Sequence changes in a three-helix minibinder modelled against a JAB domain-containing protein from Sulfolobaceae

The surface covered by the binder is a largely greasy face of the target, built from two helices and the strands and loops beside them. Tyrosine, tryptophan, phenylalanine, leucine and isoleucine side chains supply most of it, with a few charged and polar groups around them. The target is a JAB domain-containing protein from Sulfolobaceae, and the sequence shown may be one domain of it. The binder is a minibinder of 82 residues. All structures and all binding outcomes described here are computed by a model; none is measured.

Target sequence: MKKEKIGLLLNDNSIVFLDNISNKENSFEIDAKIFYKYLPKLKAIIHTHNESCEPSIIDEVNMIYWNVPWIITSKKCIKAYTISSFRVFEIDINSLISKELKDLLMKLL

Starting binder sequence: MKKKEEFSEKEFEFFFKKSDLAILYIVLVLLRKAAKAFKSKGNSDGKYIAKFLEFLLDILENFMRKTTYEVFKFLAKKIKKQ

The two are predicted to dock like this:
Amino acid sequence: MKKEKIGLLLNDNSIVFLDNISNKENSFEIDAKIFYKYLPKLKAIIHTHNESCEPSIIDEVNMIYWNVPWIITSKKCIKAYTISSFRVFEIDINSLISKELKDLLMKLL
Amino acid sequence: MKKKEEFSEKEFEFFFKKSDLAILYIVLVLLRKAAKAFKSKGNSDGKYIAKFLEFLLDILENFMRKTTYEVFKFLAKKIKKQ
Repeated sequence: MKKEKIGLLLNDNSIVFLDNISNKENSFEIDAKIFYKYLPKLKAIIHTHNESCEPSIIDEVNMIYWNVPWIITSKKCIKAYTISSFRVFEIDINSLISKELKDLLMKLL
Repeated sequence: MKKKEEFSEKEFEFFFKKSDLAILYIVLVLLRKAAKAFKSKGNSDGKYIAKFLEFLLDILENFMRKTTYEVFKFLAKKIKKQ
């Protein structure tokens, strides 16, 4: 089972999970209308992986395009990233979310 | 007071057209990895090849910066139109 999920972390720390609209394994598509609706209050994008919390190259392209912090979670880990000057940087996830929210996100997997 | 301008669907589509940026970014990442690998060999041949790749990287990064400039210029017009 390898269907990836996308969530929008808003500035008020609420999360909007997007339905899985892709029927392709290992792919995701962010609905532009939904993203645009939330963009003014968007703190980060949450993206699930099966195993690794390292971004794929497609994730990195999406970070350039959807230029907000990204949180990548799996059963084993949760990490946060930004991209600047076409380079990916890991950032301290505690700067984006509380310990309680981090624990909650780890349970959703 | 502050003007609120919303992206139209066409302007939004322009920002989220990923194909050209994706190709350039993939090439950039591969060149960076190659340059690092040759540099880490630690011999003179590897360092020479890494310098050549870094030259190509400078050209590519400058081109990518110019490619993304139109997006930034559009946003700046929306914000500074006051």

On the target, one helix contributes Tyr36, Lys37, Leu39 and Pro40, and a second contributes Ile57, Glu60, Val61, Asn62, Ile64, Tyr65 and Trp66. Ile83, Ser85, Phe86 and Arg87 lie alongside. The model does not place the starting binder on this surface with any confidence, so contacts cannot be assigned to its residues at the outset. Each trial below is compared with the best design so far.

Trial 1 makes the change M64L, in helix 3 of the binder. It is predicted to impair binding, and the starting design is retained. Both side chains are hydrophobic and similar in size, so the loss may reflect methionine's greater flexibility, but without a dependable pose this stays open.

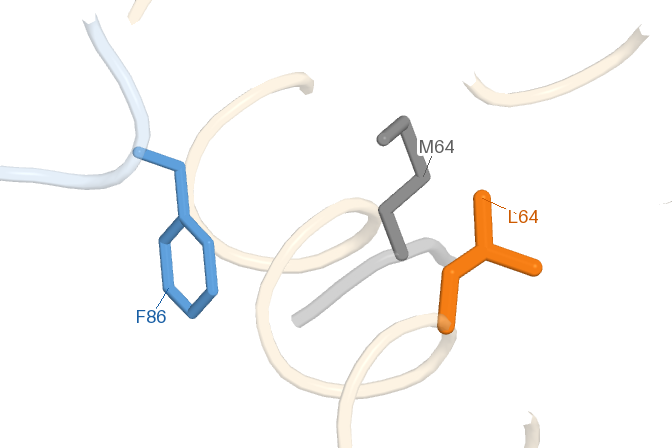
Close-up of M64L, with the old side chain in gray, the new one in orange and the target's Phe86 in blue. Only one of the repeated predictions is pictured each time, with dashes for its possible hydrogen bonds; a bond that most other predictions lack is treated as absent in the text.

Trial 2 makes the change Q82L, in the loop at the binder's C-terminal end. The calculation sees essentially no difference, and Gln82 is kept. A polar side chain gives way to a greasy one, yet neither is placed reliably against the target, so the contacts offer no explanation.

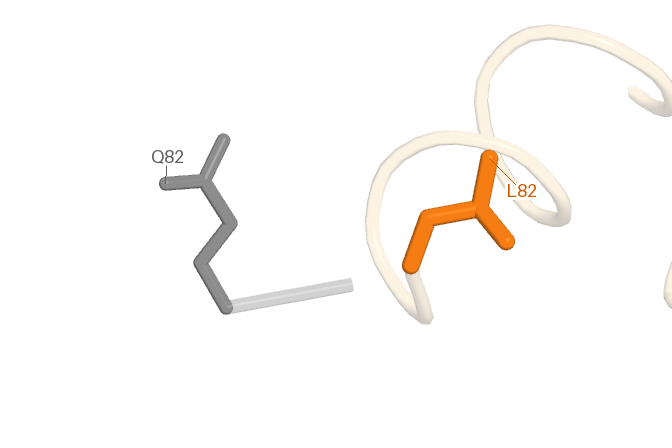
Close-up of Q82L, with the old binder laid onto the new pose; no target residue is close enough to be drawn.

Trial 3 combines F7M/E9A/R65G, the first two in helix 1 and the third in helix 3. The set is less likely to bind, by the model, and is not carried forward. Glycine tends to loosen a helix, which may contribute, but the three changes cannot be separated.

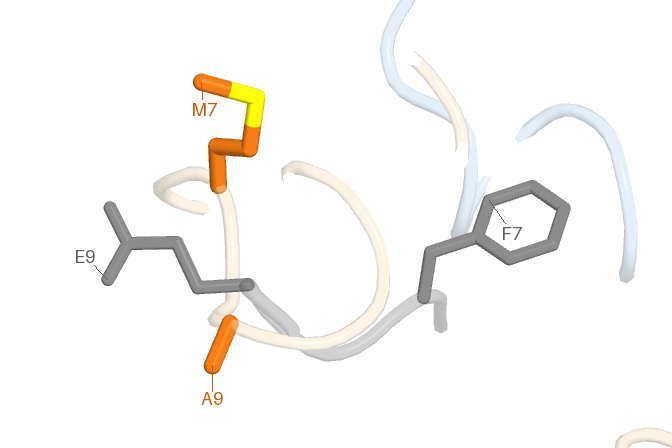
Close-up of F7M and E9A, with the old binder laid onto the new pose; no target residue is close enough to be drawn.

Trial 4 makes the change F14A, in helix 1. Predicted affinity is lower, and Phe14 stays. Alanine removes a whole aromatic ring, so hydrophobic packing is probably lost, though the model does not show where.

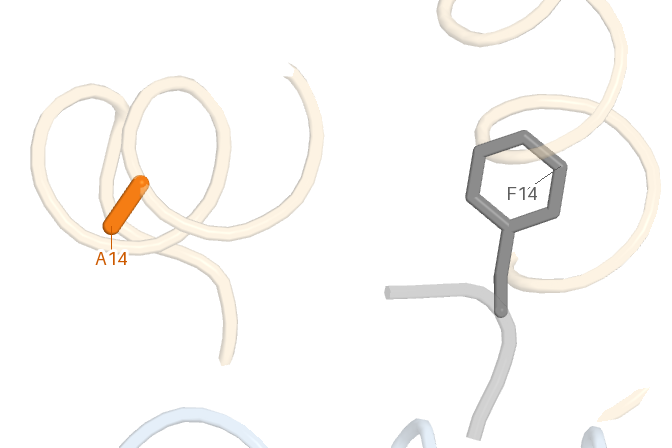
Close-up of F14A, with the old binder laid onto the new pose; no target residue is close enough to be drawn.

Trial 5 makes the change K17L, in the loop after helix 1. The calculation disfavors it, and the best design so far is unchanged. Leucine replaces a charged side chain suited to water with a greasy one, which may be unwelcome in a loop; no reliable contact confirms this.

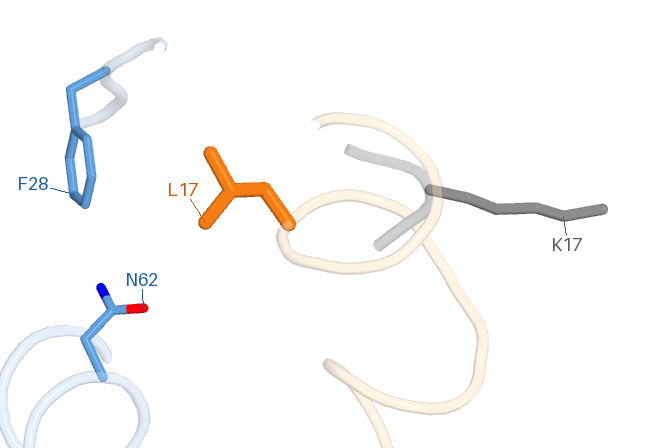
Close-up of K17L, with the old binder laid onto the new pose and the target's Phe28 and Asn62 drawn.

Trial 6 combines F16W/Y25I/R32W, with position 16 in the loop after helix 1 and positions 25 and 32 in helix 2. The modelled interaction gets weaker, and all three original residues remain. The set enlarges one aromatic, removes another and trades a positive charge for a bulky ring. Which of these matters cannot be told.

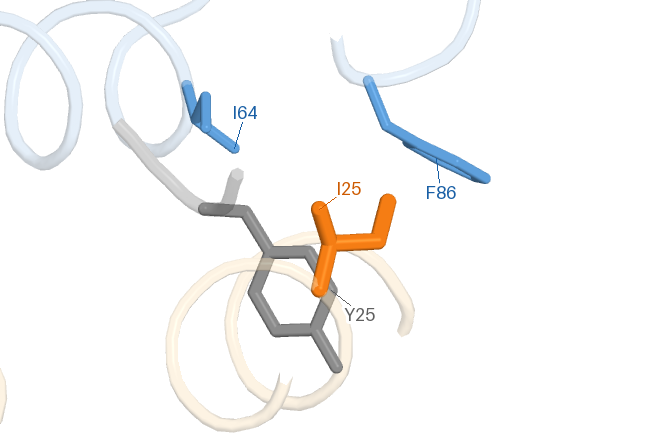
Close-up of Y25I, with the old binder laid onto the new pose and the target's Ile64 and Phe86 drawn.

Trial 7 returns to the same loop with F16Y alone. This too is predicted to impair binding, so Phe16 is kept. The change adds only a hydroxyl group to the ring, which suggests that position 16 may sit in surroundings that do not welcome a polar group.

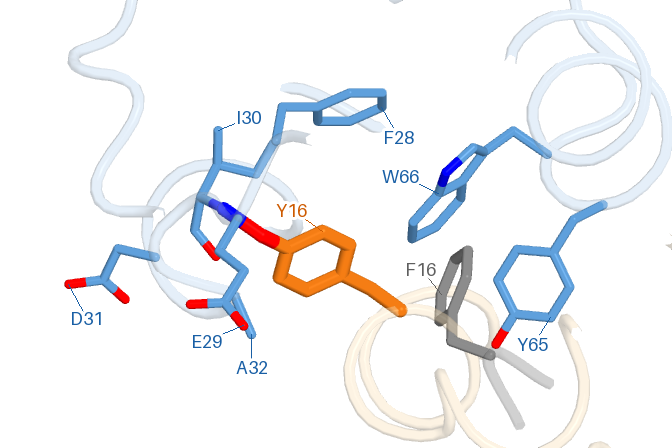
Close-up of F16Y, with the target's Tyr65, Trp66 and the stretch from Phe28 to Ala32 drawn.

Trial 8 makes the change E9V, in helix 1. The model expects poorer binding, and Glu9 stays in place. Valine removes the negative charge, as alanine did within trial 3, so the charge may be useful here, but no dependable contact shows how.

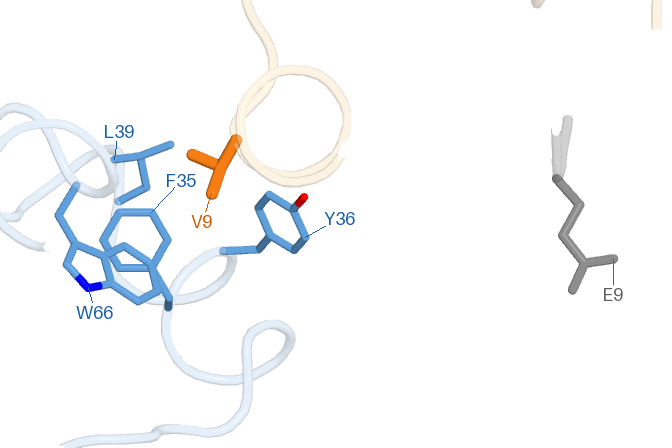
Close-up of E9V, with the old binder laid onto the new pose and the target's Phe35, Tyr36, Leu39 and Trp66 drawn.

Trial 9 combines F12I/F16D/E61M, in helix 1, the following loop and helix 3 respectively. It is disfavored by the calculation, and none of the three is adopted. Aspartate puts a charge where phenylalanine had been, a plausible source of trouble, but the other two changes may share the blame.

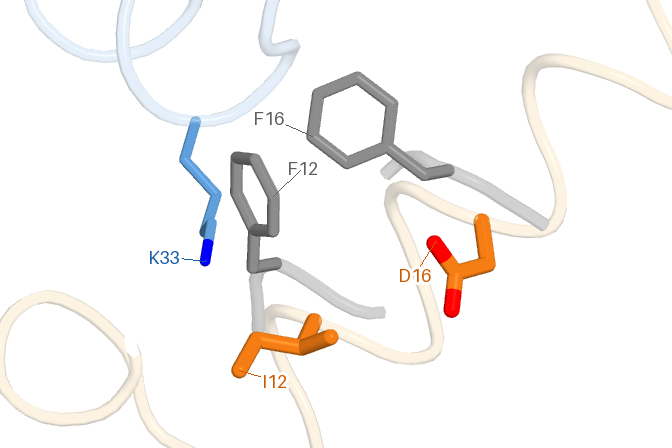
Close-up of F12I and F16D, with the old binder laid onto the new pose and the target's Lys33 drawn.

Trial 10 makes the change I79V, near the end of helix 3. It is predicted to improve binding and becomes the best design so far. Ile79 had no dependable placement; Val79 is now modelled against the target's Tyr36. Valine is slightly smaller and still hydrophobic, so it may fit more easily beside the tyrosine ring.

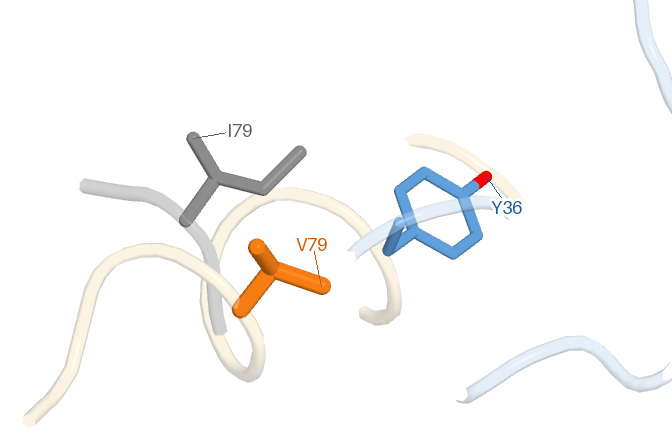
Close-up of I79V, with the old binder laid onto the new pose and the target's Tyr36 drawn.

Trial 11 combines R32Q/E61S/F72D, the first in helix 2 and the others in helix 3. Predicted affinity falls sharply, and the design carrying Val79 remains the reference. In that design, Arg32 hydrogen-bonds to the backbone of the target's Ser85 and Phe86 and lies along Arg87 despite their like charges. Glu61 only grazes Phe86 and Arg87, while Phe72 rests against Ile64 and Tyr65. With the three changes, the model no longer finds a dependable pose. Placing aspartate's charge against those hydrophobic residues is a likely problem, but the trial does not isolate it.

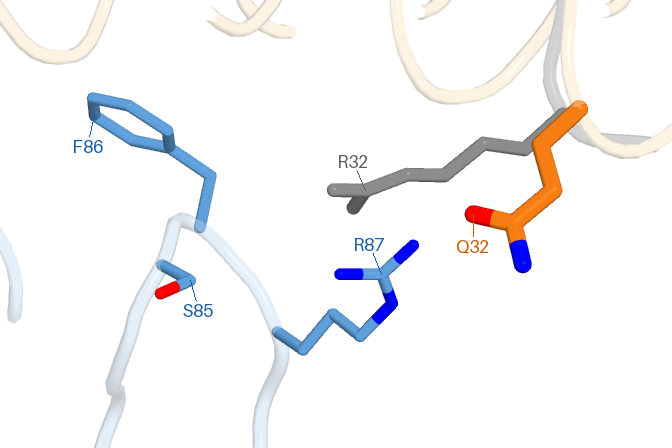
Close-up of R32Q, with the variant laid onto the earlier design's pose and the target's Ser85, Phe86 and Arg87 drawn.

Trial 12 combines F14A/K36D/L57I, one change in each helix. The set is much less likely to bind, by the model, and is dropped. None of the original residues makes a steady contact with the target, so the interface does not explain the loss. Effects on the binder's own fold are possible.

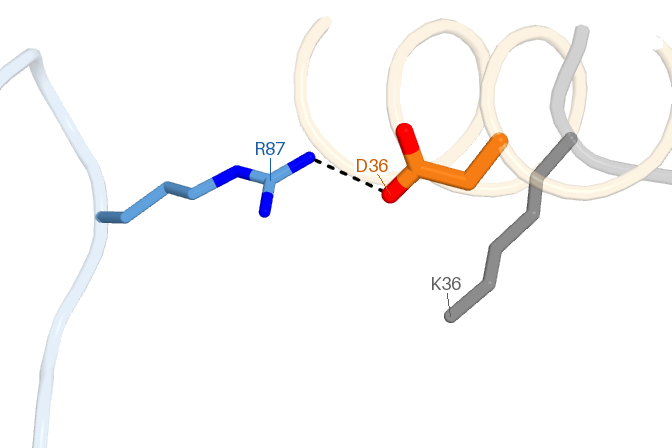
Close-up of K36D, with the target's Arg87 drawn.

Trial 13 combines L28V/M64L/T68V, the first in helix 2 and the others in helix 3. The modelled interaction becomes far weaker, and the original three residues are kept. Leu28 and Met64 both rest against the target's Phe86, and Thr68 lightly touches Ile64 and Phe86; the variant has no dependable pose. All the replacements are hydrophobic, so greasiness alone seems not to be enough, and the shape of the packing around Phe86 may matter.

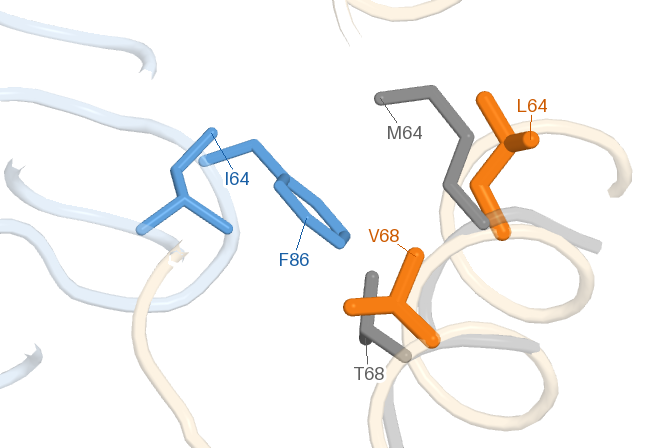
Close-up of T68V and M64L, with the variant laid onto the earlier design's pose and the target's Ile64 and Phe86 drawn.

Trial 14 combines S8D/L75H/K78I, the first in helix 1 and the others in helix 3. The calculation favors the set, which becomes the best design so far. Leu75 had lain against the target's Tyr36; His75 reaches Tyr36, Leu39, Tyr65 and Trp66. Lys78 had no steady contact, whereas Ile78 sits against Tyr36. The unchanged Val79 also gains Leu39, while Phe72 gives up Ile64 and Tyr65. Position 8 stays free of steady contact throughout. An aromatic, polar histidine and a greasy isoleucine both suit a surface rich in tyrosine, but the gain belongs to the set as a whole.

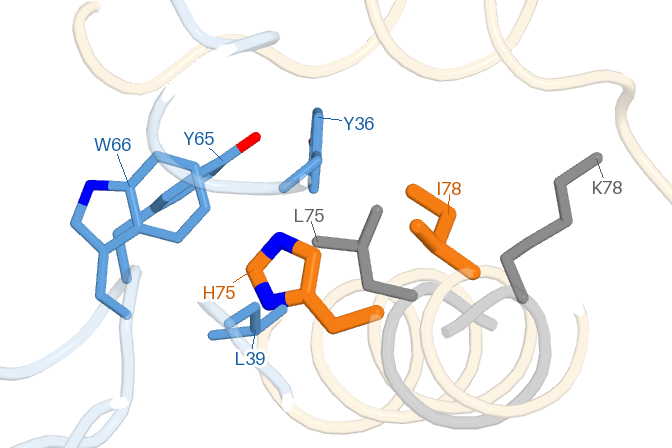
Close-up of L75H and K78I, with the old binder laid onto the new pose and the target's Tyr36, Leu39, Tyr65 and Trp66 drawn.

Trial 15 makes the change H75P, at the helix 3 position just altered. Binding is predicted to suffer severely, and His75 is kept. The histidine's contacts with Tyr36, Leu39, Tyr65 and Trp66 are no longer reliably modelled. Proline fits poorly within a helix, so it probably disturbs helix 3 as well as removing the histidine side chain.

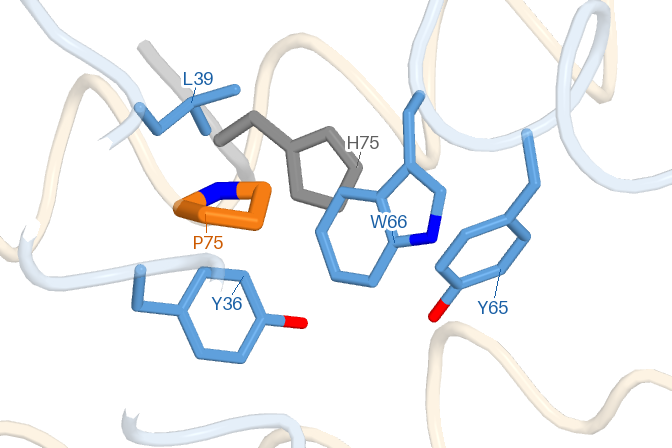
Close-up of H75P, with the variant laid onto the earlier design's pose and the target's Tyr36, Leu39, Tyr65 and Trp66 drawn.

Trial 16 makes the change Q82L again, now on the design with His75, Ile78 and Val79. This time the model predicts better binding, and Leu82 is carried forward. Gln82 had only grazed the target's Tyr36 and Lys37; Leu82 settles against Tyr36. A hydrophobic side chain is a natural partner for the tyrosine ring, and the benefit may depend on the end of helix 3 already being well placed.

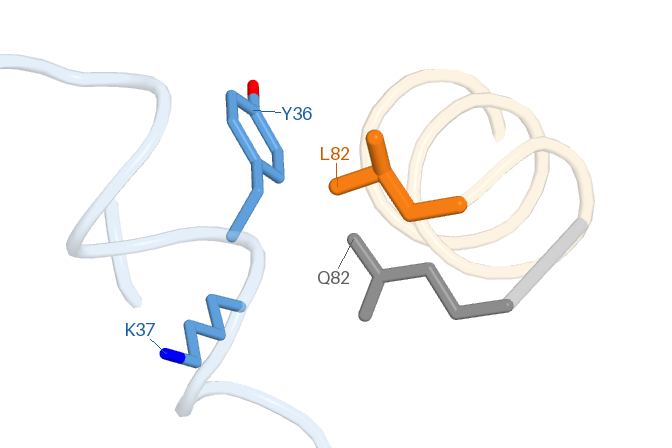
Close-up of Q82L, with the old binder laid onto the new pose and the target's Tyr36 and Lys37 drawn.

Trial 17 makes the change K36D, in helix 2, this time alone. It is strongly disfavored by the calculation, so Lys36 stays. The change reverses a charge, yet Lys36 has no steady contact with the target, and the interface does not account for the size of the loss.

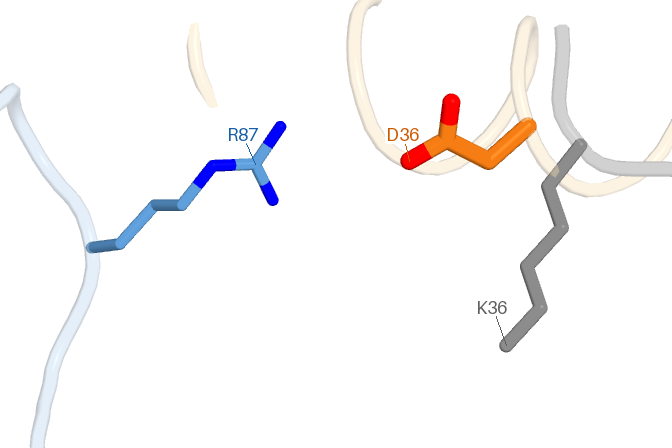
Close-up of K36D, with the variant laid onto the earlier design's pose and the target's Arg87 drawn.

The overall best is therefore the design from trial 16, which differs from the start by S8D/L75H/K78I/I79V/Q82L. It is predicted to bind far better than the starting design, and its pose is modelled with confidence.

Final binder sequence: MKKKEEFDEKEFEFFFKKSDLAILYIVLVLLRKAAKAFKSKGNSDGKYIAKFLEFLLDILENFMRKTTYEVFKFHAKIVKKL

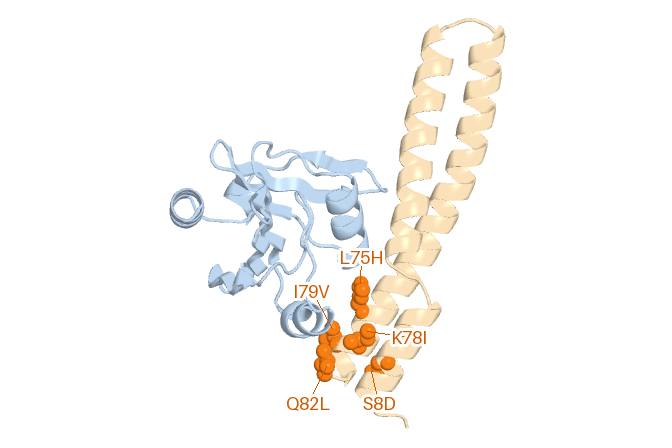
The whole final complex, with the target in pale blue, the binder in pale orange and the side chains that differ from the start shown as orange spheres.

The predictions favor a binder that lays helices 2 and 3 across this surface. At the end of helix 3, the target's Tyr36 and Leu39 call for compact hydrophobic side chains: valine at 79 and leucine at 82 each helped as single changes, the latter only once the later design was in place. Isoleucine at 78 and histidine at 75 fit the same region, where His75 also hydrogen-bonds to Tyr36 and to the backbone of Tyr65, but their benefit was seen only together with S8D.

In helix 2, the final model has Leu21, Ala22, Tyr25 and Ile26 covering the greasy patch around Ile57, Val61 and Ile64. Tyr25 also hydrogen-bonds to Glu60, and Lys18 to Asn62. Of these, only Tyr25 was varied, and only within a losing set, so the case for the others rests on modelled contacts. Around Phe86, the predictions favor keeping Leu28, Met64 and Thr68, with M64L the only one of their changes tested alone. Arg32 is worth keeping for its hydrogen bonds to the backbone of Ser85 and Phe86, although its replacements were always tested alongside other changes.

The clearest things to avoid are proline at 75 and aspartate at 36, each predicted to be severely damaging alone. Alanine at 14, tyrosine at 16, leucine at 17 and valine at 9 were also disfavored as single changes, though in the starting design, where no dependable pose explains why. A charge at 72, facing the hydrophobic surface, is a reasonable further caution, but it was tested only in combination.